Biochemist: The target is a class I SAM-dependent methyltransferase from Mycobacterium, possibly just one domain.

Target: MTAPFDRAATLTKNLKLEKQGLEIGPLHKPIVPKKGTGVLYADHLPTDKLRDKYRNSERVSNDHIQDVDIVVGPSGLRDAVGSRRFHYVVASHVIEHVPNPLGWFNEIHGFMEPGGILSLAIPDKRY

Starting 69-residue minibinder: MVKIRTREFGGGYHVVEISVDPRVPFTIRLLFEDDPDDPYYPYTREELVEIARASAEIIEEAEREAAEQ

Here is the predicted structure of the unmutated complex.
Amino acid sequence: MTAPFDRAATLTKNLKLEKQGLEIGPLHKPIVPKKGTGVLYADHLPTDKLRDKYRNSERVSNDHIQDVDIVVGPSGLRDAVGSRRFHYVVASHVIEHVPNPLGWFNEIHGFMEPGGILSLAIPDKRY
Amino acid sequence: MVKIRTREFGGGYHVVEISVDPRVPFTIRLLFEDDPDDPYYPYTREELVEIARASAEIIEEAEREAAEQ
């Protein structure tokens, strides 16, 4: 009997978790926990507004929504991160809401450290 | 040169890694997971892998041009 698929281990494989990293849109289920890591959390809303937005959600446990470290405004992710550089960027089910994925990949590369890994969980489209 | 590696797992999981030039390495890792009821499925797996590959090629070209100056 084989062990079940471990998506968190797969997404974090070879990441330098102790170094500064970025997780985009963790909501209530971060892939990279704060304890023992250098992760920062990004979202387009600050913490209190994010909790307000999901107050009535049956899917998103409001009291488990993570504190947002970086608020991404209309000028985009690169502007929001500023001069910070990241050894890893992780996002689960975010890219399907990104209007220009090509530009988004290039933008993220622009603020990563050499050897950086961009690690994404994506819904697999069925025909 | 951009390299693509794909691994398939049971349960509908696919991992695709797109890697850029070893001298300035960068990896895009895509974990595709089965979610048949998600209404926000804008791209097939093949389409998104192609977008990631195109991004990696743009990055590699920019690095090559910078090294030549």
């Amino acid at each position: 009997m084989t062990a079940p698929f471990d998506r968190a281990a797969t997404l974090t494989k070879n990441l330098k978790l102790e170094k500064q990293g970025l997780e985009i849109g963790p909501l209530h289920k971060p892939i990279v926990p704060k304890k023992g890591t250098g992760v920062l959390y990004a979202d387009h809303l600050p913490t209190d507004k994010l909790r307000d937005k999901y107050r009535n959600s049956e899917r998103v446990s409001n009291d488990h929504i993570q504190d947002v470290d970086i608020v991404v405004g209309p000028s985009g992710l690169r502007d929001a991160v500023g001069s910070r550089r990241f050894h890893y960027v992780v996002a689960s089910h975010v890219i399907e809401h990104v209007p220009n994925p090509l530009g988004w990949f290039n933008e993220i590369h622009g603020f990563m450290e050499p050897g950086g890994i961009l690690s994404l969980a994506i819904p697999d489209k069925r025909y | 040169m951009v390299k693509i590696r794909t691994r398939e797992f049971g349960g509908g999981y696919h991992v695709v890694e797109i890697s850029v030039d070893p001298r300035v390495p960068f990896t895009i890792r895509l974990l595709f997971e089965d979610d048949p009821d998600d209404p926000y499925y804008p791209y097939t797996r093949e389409e998104l892998v192609e977008i990631a590959r195109a991004s990696a090629e743009i990055i590699e070209e920019a690095e090559r041009e910078a090294a030549e100056q």

What is the site like?

Structural biologist: The binder's third strand pairs with the target's G116–I122 strand, while its helix covers target L102, F105 and H109. Every structure and outcome here is computed; nothing is measured in an assay.

Biochemist: The first step swaps binder residues D35->L, R45->H and I58->V. The originals touch target P123, D124 and L102, respectively. Is that affinity-enhancing, reducing or neutral?

Structural biologist: Affinity-reducing, by prediction. L35 adds target H93, but the D124 salt bridge and L102 contact disappear, probably outweighing that gain.

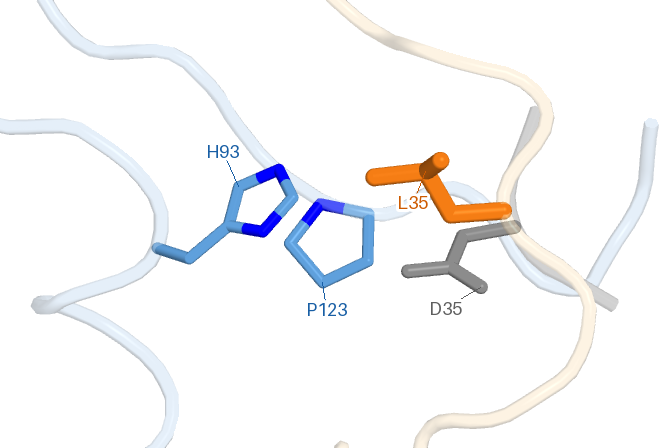
D35->L beside target H93 and P123, with the old side chain gray, the new orange and the target blue. In every panel, a dashed line is a polar contact in that particular model; the text goes by what most predictions agree on, which may be fewer bonds.

Biochemist: Back at the start, take R7->Y, L30->A, E33->M and D35->V. Binder R7 lies near target K13, L30 against L120 and I122, and D35 against P123; E33 bonds to target R7 and H93. A stronger or weaker candidate?

Structural biologist: Much weaker, it seems, with no reliable placement predicted. Lost hydrophobic bulk and charge pairing could both contribute.

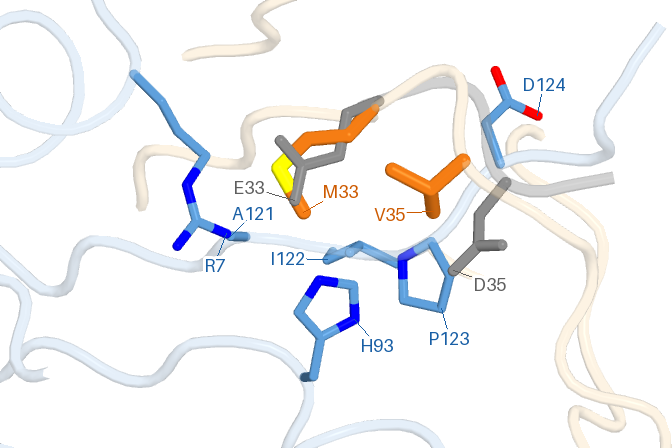
E33->M and D35->V near target R7, H93 and P123.

Biochemist: Do F26->L, I28->M, R45->A and I58->V strengthen binding? F26 contacts target H109, M112 and L118, and I28 contacts F105 and L118; the others meet D124 and L102.

Structural biologist: No, predicted binding weakens. L26 loses target L118, M28 loses F105, and the salt bridge and L102 contact go, suggesting a looser fit overall.

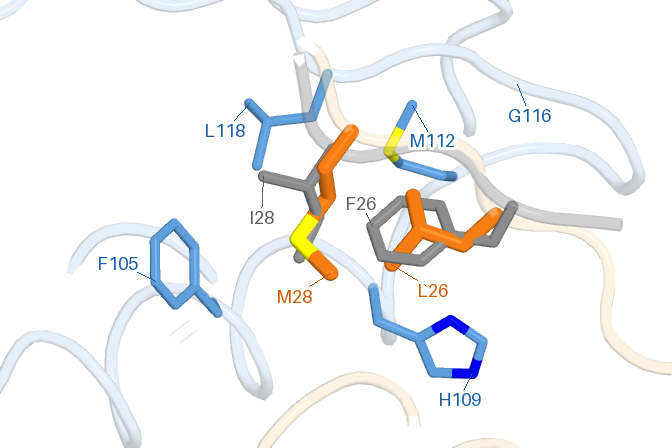
F26->L and I28->M near target F105, H109 and L118.

Biochemist: How would you categorise F9->L, Y13->R and Y41->S? The first two rest on target F5, the third on P123.

Structural biologist: Affinity-neutral in the model, so the start remains the running best. Both replacements still reach F5, while S41 only grazes P123. These rings appear dispensable.

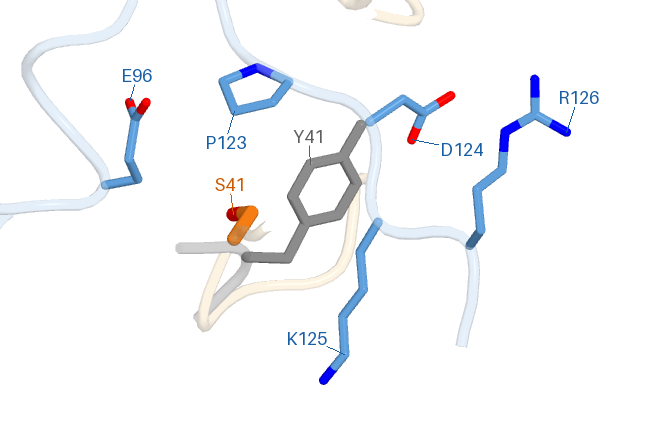
Y41->S near target E96, P123 and K125.

Biochemist: Are Y13->K, R29->Q and Y41->D stronger or weaker? The tyrosines touch target F5 and P123; R29 hydrogen-bonds to the backbone of L11 and K13.

Structural biologist: Much weaker, as predicted. K13 of the binder keeps F5, and D41 meets target K125. Q29 bonds to target S119 but loses both side-chain links to that backbone, plausibly for lack of reach.

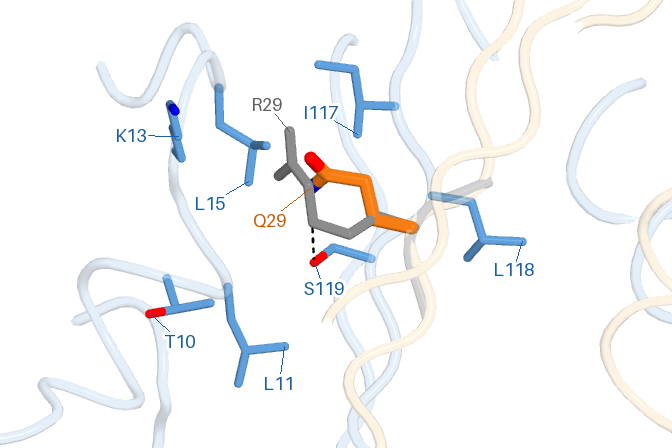
R29->Q near target L11, K13 and S119.

Biochemist: Do F9->K, P25->T and L48->D tighten the hold? F9 touches target F5, P25 pairs with G115, and L48 nestles among I95, F105 and I122.

Structural biologist: No, modelled binding falls sharply. The F5 contact and G115 pairing survive, but D48 only brushes I122. A carboxylate in that greasy pocket is the likeliest problem.

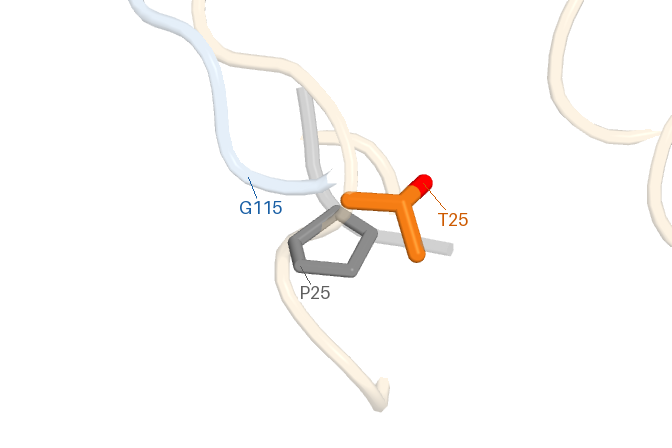
P25->T beside target G115.

Biochemist: Where do R29->T, L30->P, P36->Q and A52->V fall? R29 and L30 line the target strand, P36 has no lasting contact, and A52 faces target F105.

Structural biologist: Strongly affinity-reducing, by prediction, with no dependable complex. Proline lacks a backbone NH and may distort the pairing strand, though the other swaps could contribute.

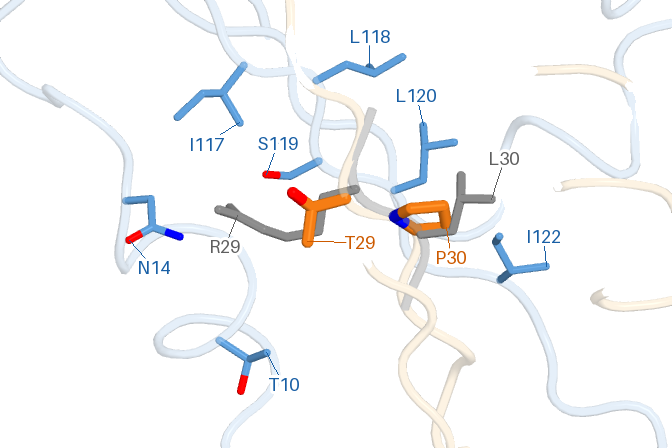
R29->T and L30->P near target L118, S119 and L120.

Biochemist: What sort of candidate comes from L31->K, F32->G and L48->F? L31 touches target F5, R7, L11 and A121; F32 covers I122 and D124; L48 fills its pocket.

Structural biologist: A far weaker one, it seems, and its predicted position is uncertain. Added charge, a lost ring and possible crowding all threaten the hydrophobic centre.

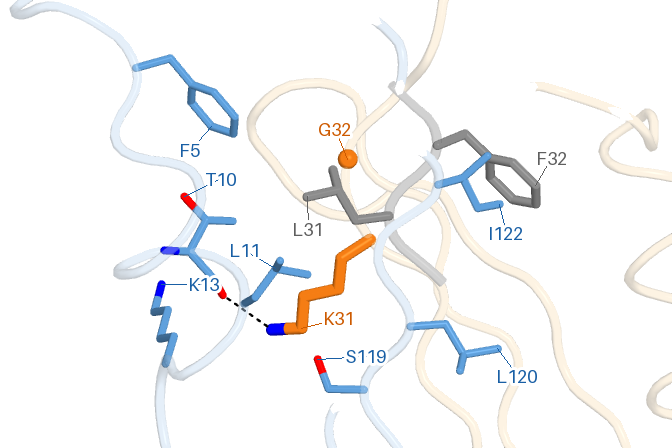
L31->K and F32->G near target F5, L11 and I122.

Biochemist: Do Y13->F, L30->R and R45->M strengthen binding? The originals meet target F5, the L120/I122 pair and D124, respectively.

Structural biologist: No, predicted binding is much weaker, without a trustworthy arrangement. Arginine probably suits that nonpolar pair poorly, and methionine cannot form a salt bridge.

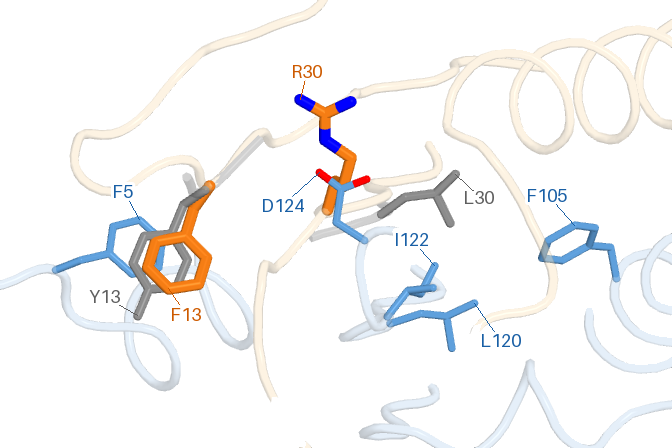
L30->R and Y13->F, laid onto the earlier design's pose, near target F5, L120 and I122.

Biochemist: Categorise the loop swaps D35->A, D38->H, Y41->S and Y43->W. The first three touch target P123, with D38 also near E96; Y43 touches P101.

Structural biologist: Affinity-enhancing, by prediction; all four enter the running best. W43 spans target I95, E96 and P101, A35 keeps P123, and H38 and S41 only skim the surface. The larger ring and relief of repulsion from E96 may both help.

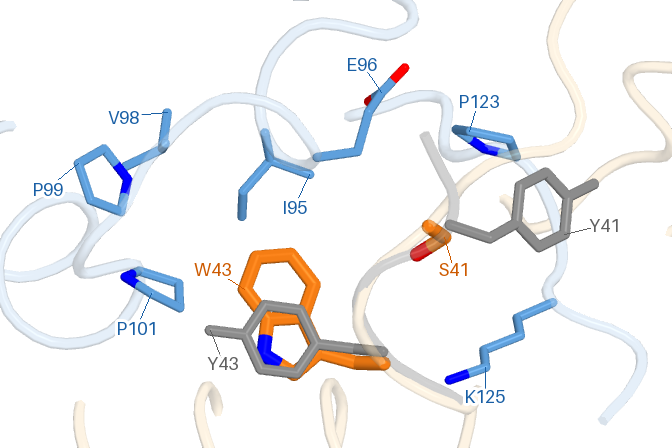
Y41->S and Y43->W near target I95, E96 and P101.

Biochemist: On that design, are I28->V, F32->Y, Y40->W and R45->F stronger or weaker? I28 meets target F105, F32 meets I122 and D124, Y40 grazes E96 and P123, and R45 pairs with D124.

Structural biologist: Much weaker, the model suggests. V28 and Y32 keep their contacts and W40 reaches target K125, but F45 abandons D124 and binder L48 loses F105, which may explain it.

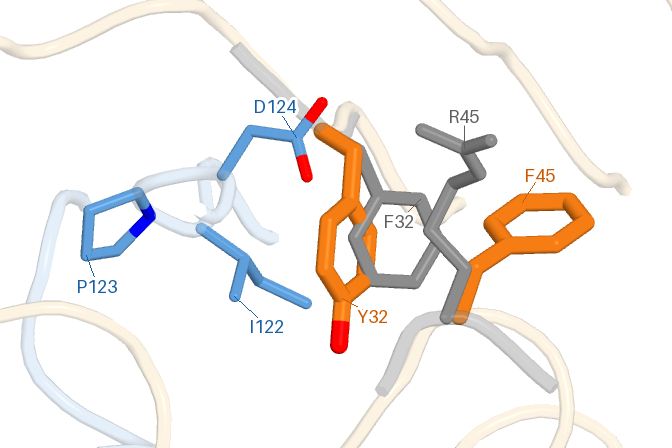
F32->Y and R45->F near target I122 and D124.

Biochemist: Do M1->G, P25->E and S55->A improve the hold? M1 has no stable contact, P25 pairs with target G115, and S55 touches F105 and hydrogen-bonds to N106.

Structural biologist: Yes, predicted binding strengthens, and all three join the running best. E25 keeps the backbone pairing; A55 keeps F105 but loses the hydrogen bond. The contacts don't explain the gain, although alanine generally favors helices.

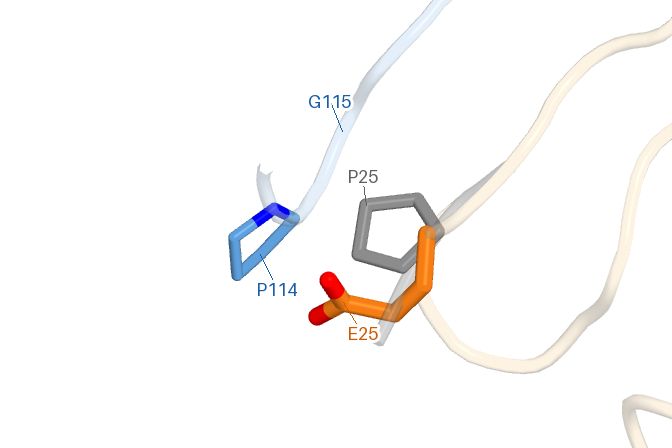
P25->E beside target P114 and G115.

Biochemist: From there, how do F9->L, Y40->P and A62->R classify? F9 touches target F5, Y40 skims E96 and P123, and A62 has no consistent partner.

Structural biologist: Affinity-reducing, as computed. L9 keeps F5, P40 meets target K125 and R62 grazes N106. Binder D34 loses its salt bridge to target R126, perhaps because proline reshapes the loop.

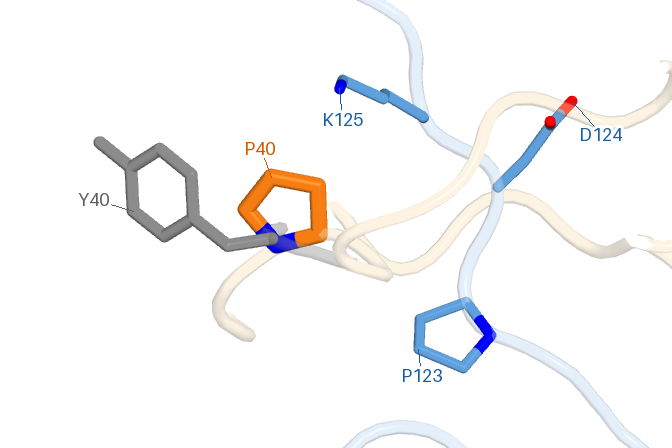
Y40->P near target P123, D124 and K125.

Biochemist: Would E25->Q, F32->Y and I58->A make a stronger or weaker candidate? The originals meet target G115, the I122/D124 pair and L102.

Structural biologist: Weaker, the prediction suggests. Q25 and Y32 preserve their contacts, but A58 loses L102, and binder E63 loses its hydrogen bond to target H109. The helix may sit less snugly.

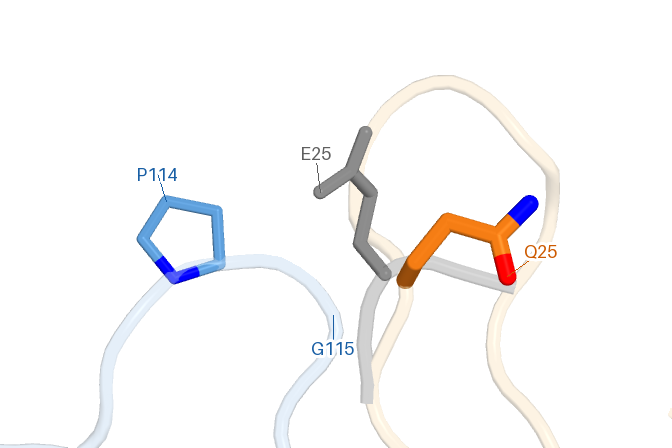
E25->Q beside target P114 and G115.

Biochemist: Do L30->I, L31->W, E33->V and A54->G strengthen binding? L30 touches target L120 and I122; L31 touches F5, R7 and L11; E33 bonds to R7 and H93; A54 brushes L102.

Structural biologist: No, expected binding weakens. W31 trades target F5 for T10 and A121, I30 loses I122, and V33 keeps only backbone pairing. Strand pairing alone seems insufficient.

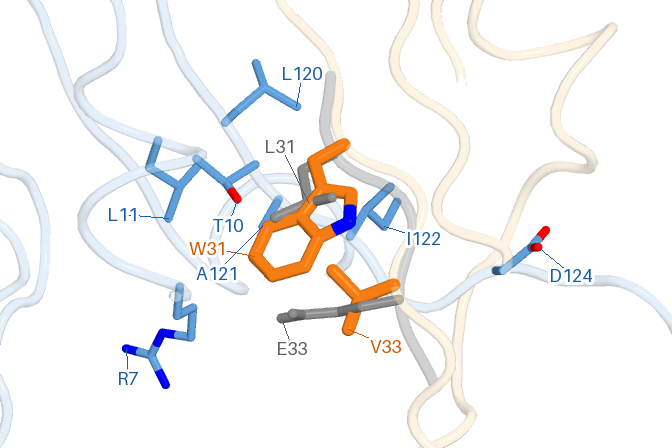
L31->W and E33->V near target R7, T10 and L11.

Biochemist: Which category fits E33->F, W43->R and I58->D? E33 bonds to target R7 and H93, W43 covers I95, E96 and P101, and I58 touches L102.

Structural biologist: Affinity-neutral, by prediction, so none is kept. F33 lies against target R7, H93 and A121–P123, R43 bonds to the backbone of V98 and P99, and D58 only grazes L102 and N106. New contacts may offset those lost.

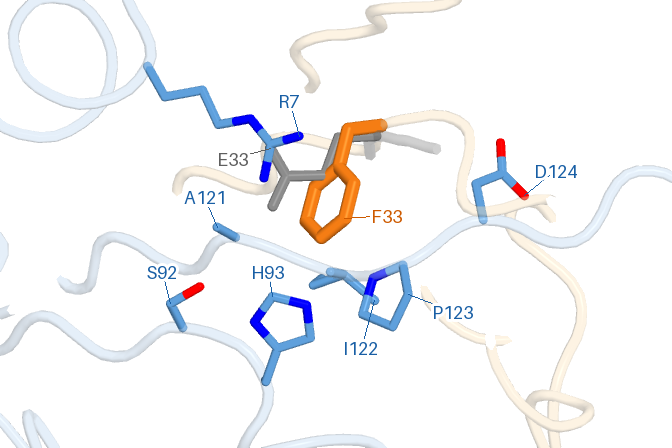
E33->F near target R7, H93 and P123.

Biochemist: Are F26->L, R45->F and I58->V stronger or weaker? F26 touches target H109, M112 and L118, R45 pairs with D124, and I58 meets L102.

Structural biologist: Far weaker, as modelled. Contacts with target L118, D124 and L102 go, as does binder D34's bridge to R126. These losses probably accumulate.

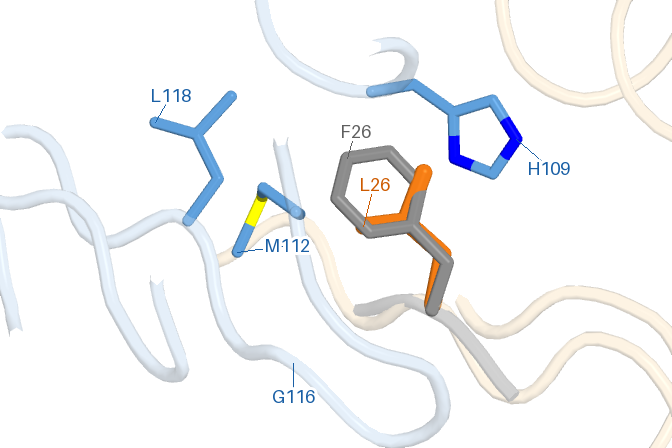
F26->L near target H109, M112 and L118.

Biochemist: Do P42->I, R45->I and L48->V tighten binding? P42 touches target E96, R45 pairs with D124, and L48 sits among I95, F105 and I122.

Structural biologist: No, predicted binding drops steeply. I42 only skims E96, I45 touches D124 without pairing charges, and V48 seems too short to fill the pocket.

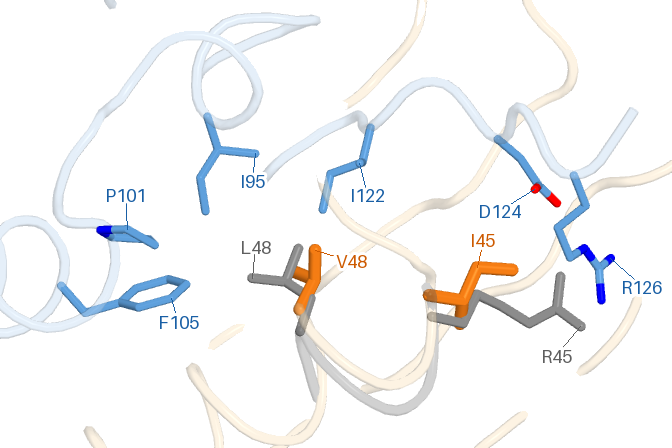
R45->I and L48->V near target I95, F105 and D124.

Biochemist: Which design comes out best overall?

Structural biologist: The one carrying M1->G, P25->E, D35->A, D38->H, Y41->S, Y43->W and S55->A. It is predicted to bind better than the start, with a confidently modelled interface.

Final design: GVKIRTREFGGGYHVVEISVDPRVEFTIRLLFEDAPDHPYSPWTREELVEIARAAAEIIEEAEREAAEQ

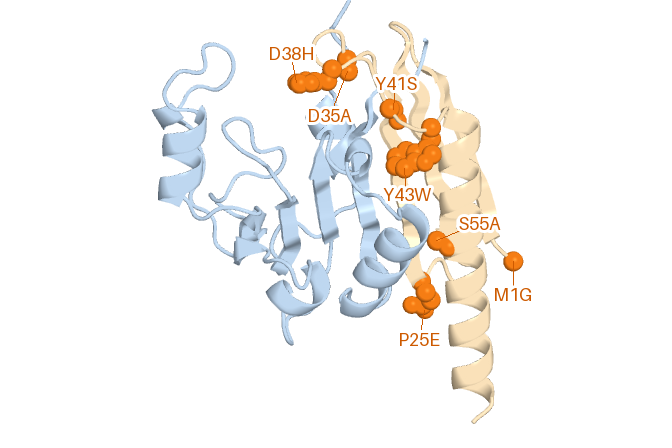
The whole final complex, with the target pale blue, the binder pale orange and changed side chains as orange spheres.

Biochemist: What does this target want from a binder?

Structural biologist: The predictions favor a strand at binder positions 25–33 paired with the target's, supported by hydrophobic F26, I28, L30, L31 and F32, plus L48 in the I95/F105/I122 pocket. They favor arginine at 29 to reach the target backbone and at 45 to pair with target D124. Position 33 appears to accept glutamate or an aromatic ring, and the best design combines W43 and A55 with no acid at 38.

They disfavor charge at 30, 31 or 48, resizing L48, proline in mid-strand and replacing either of those arginines. Since the swaps always come in groups, each individual preference remains an inference.